# Mutating an antibody Fv against a HigA family antidote protein

The surface covered by this Fv was a mostly helical patch on an addiction module antidote protein of the HigA family, from Pseudomonadota. It included the end of one helix, the turn that followed it, and a neighbouring stretch of aromatic and charged residues. All structures and binding changes described here were predicted by a computational model, not observed.

Target sequence: MTAAAHHPGGVLAQRLEAVGVSPTELARQLGVPANRVTQIINGKRGVTGDSALRFAHWFGDAPEFWMNLQSRYDLELAEAESGRAIRSLPTGPAVRGHKPNRHVKST

Starting Fv: VH: QVQLVQSGAEVKKPGSSVKVSCKASGGTDRRYLISWVRQAPGQGLEYLGWINPDFDTTKYNEKFKGRVTITADKSTSTAYMELSSLRSEDTAVYYCARHPGFFIIDNQKDYWGQGTMVTVSS VL: DVVMTQSPLSLPVTLGQPASISCRSSQSLLSGGEYEYLYWFQQRPGQSPRRLIYKASNRDSGVPDRFSGSGSGTDFTLKISRVEAEDVGVYYCMQVFHTPPTFGQGTKLEIK

Binder residues carry the prefix VH or VL, and residues without one belong to the target. Numbering runs sequentially along each chain and follows no antibody scheme.

At the start, VH L33, VH W50, VH N52 and VH T57 gathered around the helix end at A18, V19 and G20, while VH K59 formed a salt bridge with E17. CDR-H3 reached from Q14 across to F59 and D61. CDR-L1 covered F65 and made hydrogen bonds to R15, N68 and R72. Each trial was built on the best design so far, called the template, and compared with it.

## Trial 1: VH I105L

After VH I105L, the Fv likely bound as before. The isoleucine in CDR-H3 had rested against G60 and D61, with a main-chain hydrogen bond to F59. Leucine only grazed this region, which suggested that those particular contacts were dispensable. The template was kept.

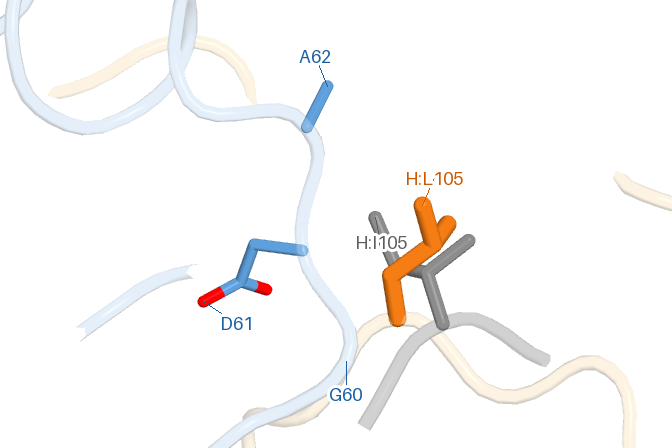
VH I105L beside G60, D61 and A62, with the old side chain gray, the new one orange and target residues blue. These views use one predicted model apiece and draw its polar contacts as dashes; the text goes by what most predictions agree on, which may be fewer bonds.

## Trial 2: VH N52I

Per the model, VH N52I probably impaired recognition of the target. The asparagine in CDR-H2 had hydrogen-bonded to the backbone of V19 and lain against G20. Isoleucine has no polar side-chain group to make that bond, a plausible cause, although the variant could not be placed reliably.

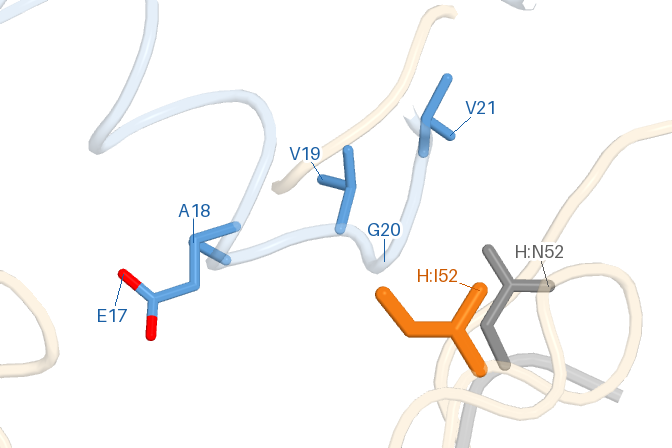
VH N52I overlaid on the template's pose, near target residues E17 to V21.

## Trial 3: VH T57D + VH G101L

In the prediction, VH T57D + VH G101L appeared to compromise binding. VH T57 had hydrogen-bonded to the backbone of G20, while VH G101 in CDR-H3 had only brushed V19. The new geometry was uncertain. Aspartate may have been a poor substitute for the threonine hydroxyl, but neither mutation was tested alone.

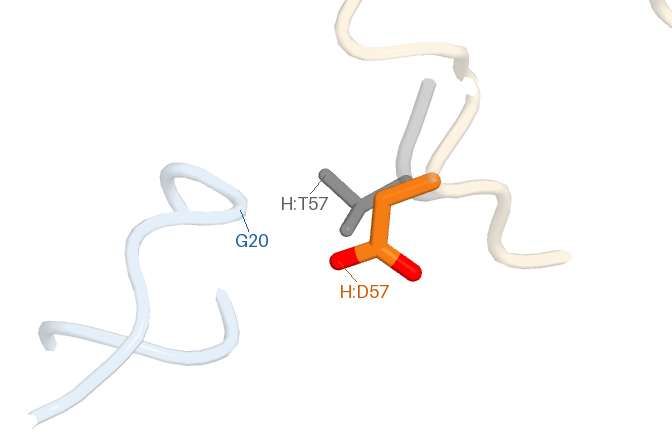
VH T57D overlaid on the template's pose, next to G20.

## Trial 4: VL Y37A

The predicted affinity of VL Y37A showed no real departure from the template. Alanine removed the hydrogen bond from this CDR-L1 position to R15 and made no lasting contact of its own. VL E34 also lost its bond to N68. The contacts did not explain why these losses were tolerated, and the tyrosine stayed.

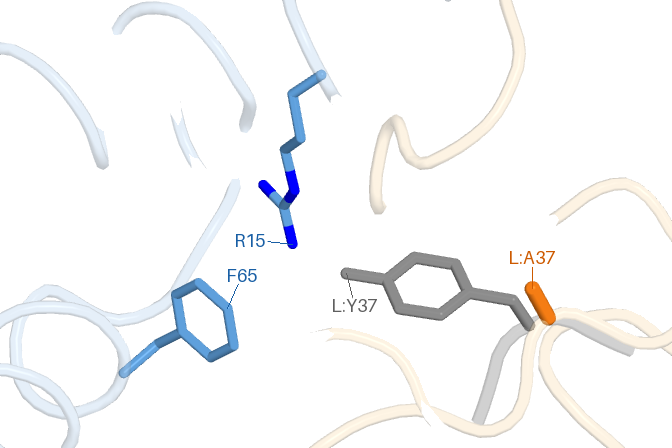
VL Y37A with R15 and F65.

## Trial 5: VH R31M

From what the model said, VH R31M likely diminished binding. The arginine in CDR-H1 had lain against W58, and no dependable pose emerged for methionine. A guanidinium group can interact favorably with an indole ring and donate hydrogen bonds, so a long neutral chain may have been an incomplete replacement.

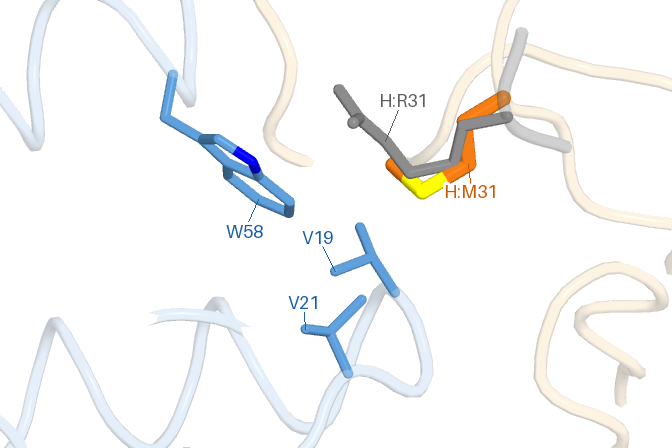
VH R31M with V19, V21 and W58.

## Trial 6: VH F55I

After VH F55I, the Fv was expected to bind more loosely. The CDR-H2 phenylalanine had covered V21 and E25. The variant's placement was unresolved, but a smaller, branched side chain presumably could not span both as the flat ring had.

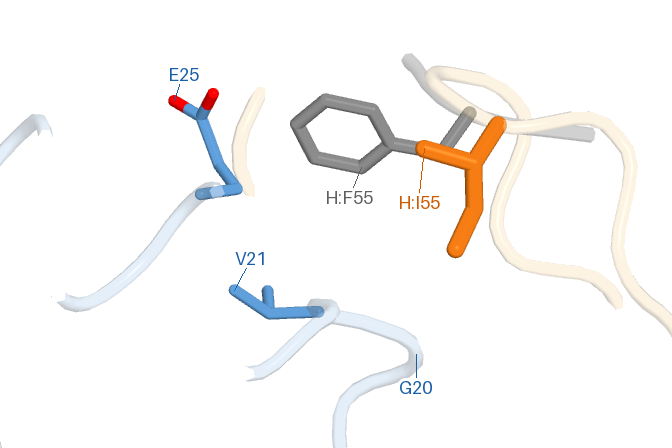
VH F55I overlaid on the template's pose, near G20, V21 and E25.

## Trial 7: VH F102V + VH I105E

According to the model, VH F102V + VH I105E probably weakened recognition. VH F102 had lightly touched A18 and V19, and VH I105 had sat against G60 and D61. Glutamate might have been repelled by D61, or valine might have left a gap in CDR-H3. With two mutations and no trustworthy pose, these possibilities could not be separated.

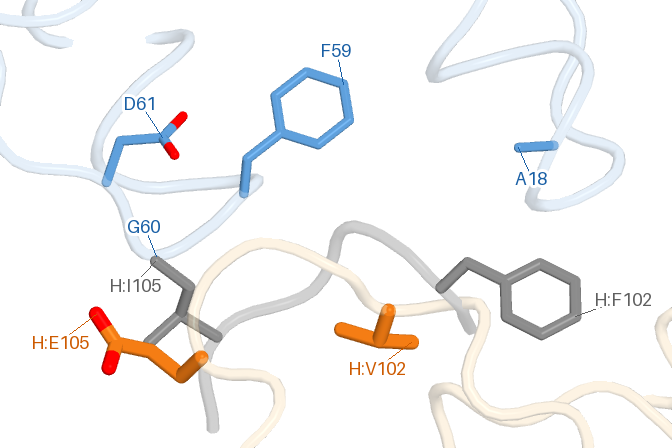
VH F102V + VH I105E with A18, F59, G60 and D61.

## Trial 8: VH F103Q

In the calculation, VH F103Q appeared to boost binding. The CDR-H3 phenylalanine had pressed against Q14, R15 and A18, whereas glutamine just skimmed Q14 and R15. Reduced contact did not itself explain the gain, though an amide may have suited these polar neighbours better than a bulky ring. This variant became the template.

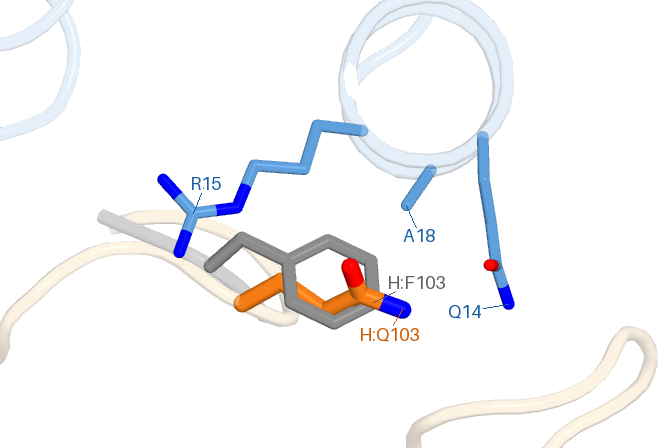
VH F103Q with Q14, R15 and A18.

## Trial 9: VH I104P

Predicted affinity for VH I104P declined steeply from the template. The isoleucine had bridged V19 and F59, joining the two hydrophobic parts of the site. Proline shortens that reach, removes a backbone NH and constrains the main chain, so it may have distorted CDR-H3. No reliable structure was available to confirm this.

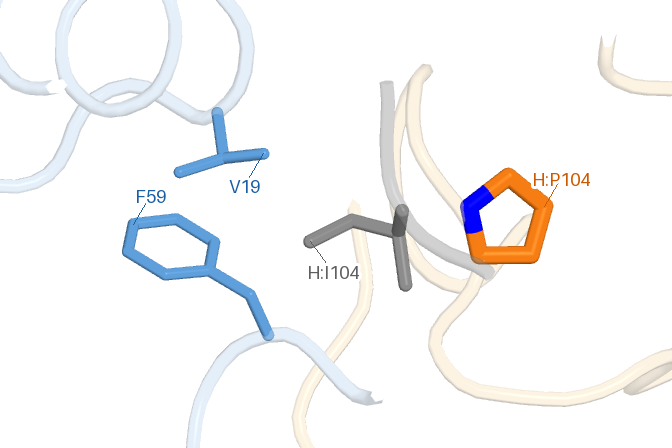
VH I104P with V19 and F59.

## Trial 10: VH L33R

The model indicated that VH L33R likely diminished binding severely. The CDR-H1 leucine had made a nonpolar contact with V19, and the arginine variant had no well-defined pose. Forcing a long, charged side chain against a valine would probably cost both space and hydration.

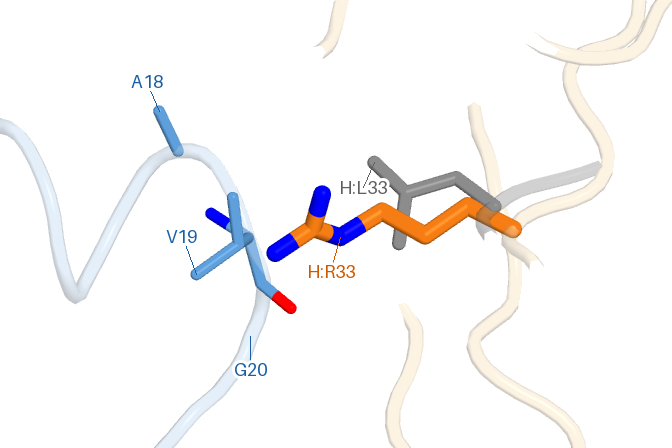
VH L33R overlaid on the template's pose, near A18, V19 and G20.

## Trial 11: VH N52M

After VH N52M, the Fv was predicted to bind far more loosely. Methionine, like isoleucine earlier, could not reproduce the asparagine's hydrogen bond to the V19 backbone, and the complex again could not be placed with confidence. Losses with two differently shaped hydrophobes pointed to a need for a compact polar group.

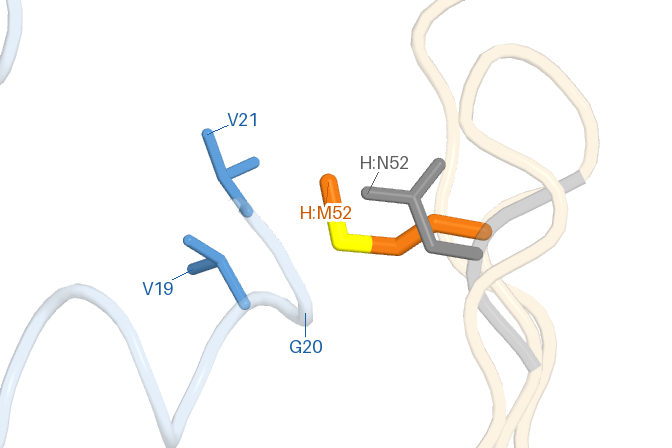
VH N52M overlaid on the template's pose, near V19, G20 and V21.

## Trial 12: VL S31W + VL Y35M

Per the model, VL S31W + VL Y35M probably impaired recognition. In CDR-L1, the serine had scarcely reached V11, while tryptophan spread over H6, G10 and V11. Methionine kept the tyrosine's contact with F65 but lost the hydrogen bond it had made to D61 in the template. Either that loss or the bulk of the indole could have been responsible, and neither mutation was kept.

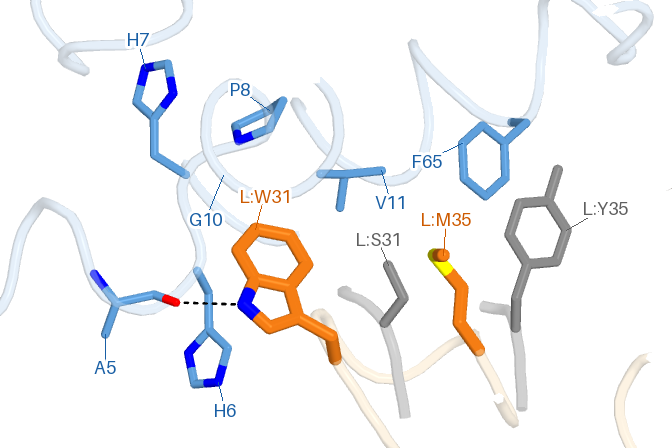
VL S31W + VL Y35M with target residues including H6, G10, V11 and F65.

## Trial 13: VL S31L

As computed, VL S31L appeared to strengthen binding. Leucine settled against V11, R15 and F65, apparently filling space that serine had left open. Elsewhere, the VH Q103 backbone gained a hydrogen bond to R15, VH I104 met W58, and VL Y35 packed against D61. VL E34 lost a salt bridge with R72, and VL F97 lost its packing against Q14. The mutation joined VH F103Q in the template.

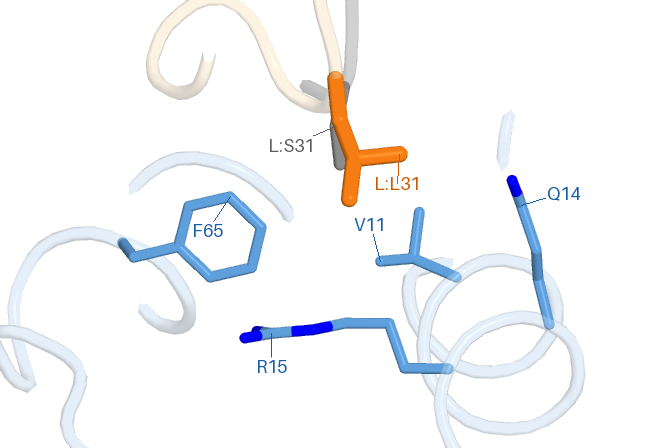
VL S31L with V11, Q14, R15 and F65.

## Trial 14: VH G101Y + VL L31E

The predicted affinity of VH G101Y + VL L31E improved on the template. Where glycine had hardly met V19, tyrosine lay against V19, V21 and W58. Glutamate preserved the leucine's contacts with V11 and F65 and formed a salt bridge with R15. VL F97 regained its packing against Q14, while VH Q103 lost its bond to R15 and VH I104 lost its packing against V19 and W58. Both the filled hydrophobic patch and the charge pair were plausible contributors, but neither was isolated. Both mutations were carried forward.

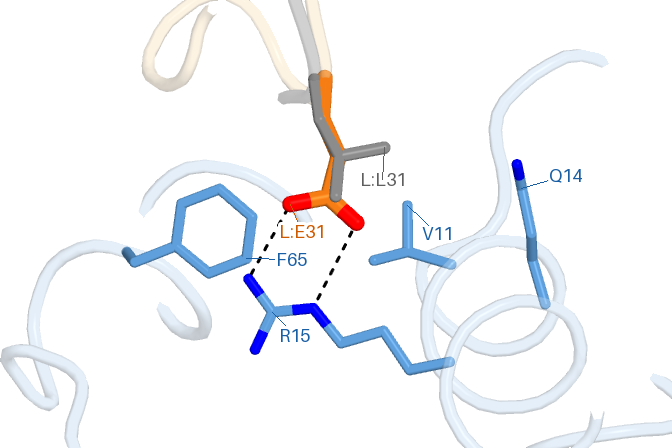
VL L31E with V11, Q14, R15 and F65.

## The final design: VH G101Y + VH F103Q + VL S31E

The design from trial 14 was the best overall. Its predicted binding was far better than that of the starting Fv, and its interface was modelled with moderate confidence.

Final Fv: VH: QVQLVQSGAEVKKPGSSVKVSCKASGGTDRRYLISWVRQAPGQGLEYLGWINPDFDTTKYNEKFKGRVTITADKSTSTAYMELSSLRSEDTAVYYCARHPYFQIIDNQKDYWGQGTMVTVSS VL: DVVMTQSPLSLPVTLGQPASISCRSSQSLLEGGEYEYLYWFQQRPGQSPRRLIYKASNRDSGVPDRFSGSGSGTDFTLKISRVEAEDVGVYYCMQVFHTPPTFGQGTKLEIK

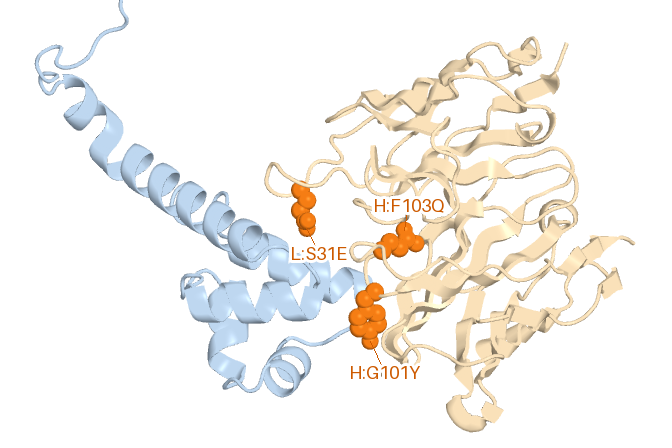
The final complex, with the target pale blue, the Fv pale orange, and VH Y101, VH Q103 and VL E31 as orange spheres.

## What this target wants from a binder

The predictions favored a close grip on the helix end around V19 and G20. That meant nonpolar packing from VH L33, rings at VH W50 and VH F55, and small polar side chains at VH N52 and VH T57 to bond with the target backbone, although VH W50 was never varied and VH T57 changed only in a pair. Arginine was preferred to methionine at VH 31 beside W58, and glutamine to phenylalanine at VH 103. At VL 31, a medium-sized side chain reaching V11, R15 and F65 was favored, and the best combination paired glutamate there with tyrosine at VH 101.

The clearest things to avoid were a hydrophobic replacement at VH 52, arginine at VH 33 and proline at VH 104. Leucine at VH 105 and alanine at VL 37 were tolerated, so a visible hydrogen bond was not always one that predicted binding depended on.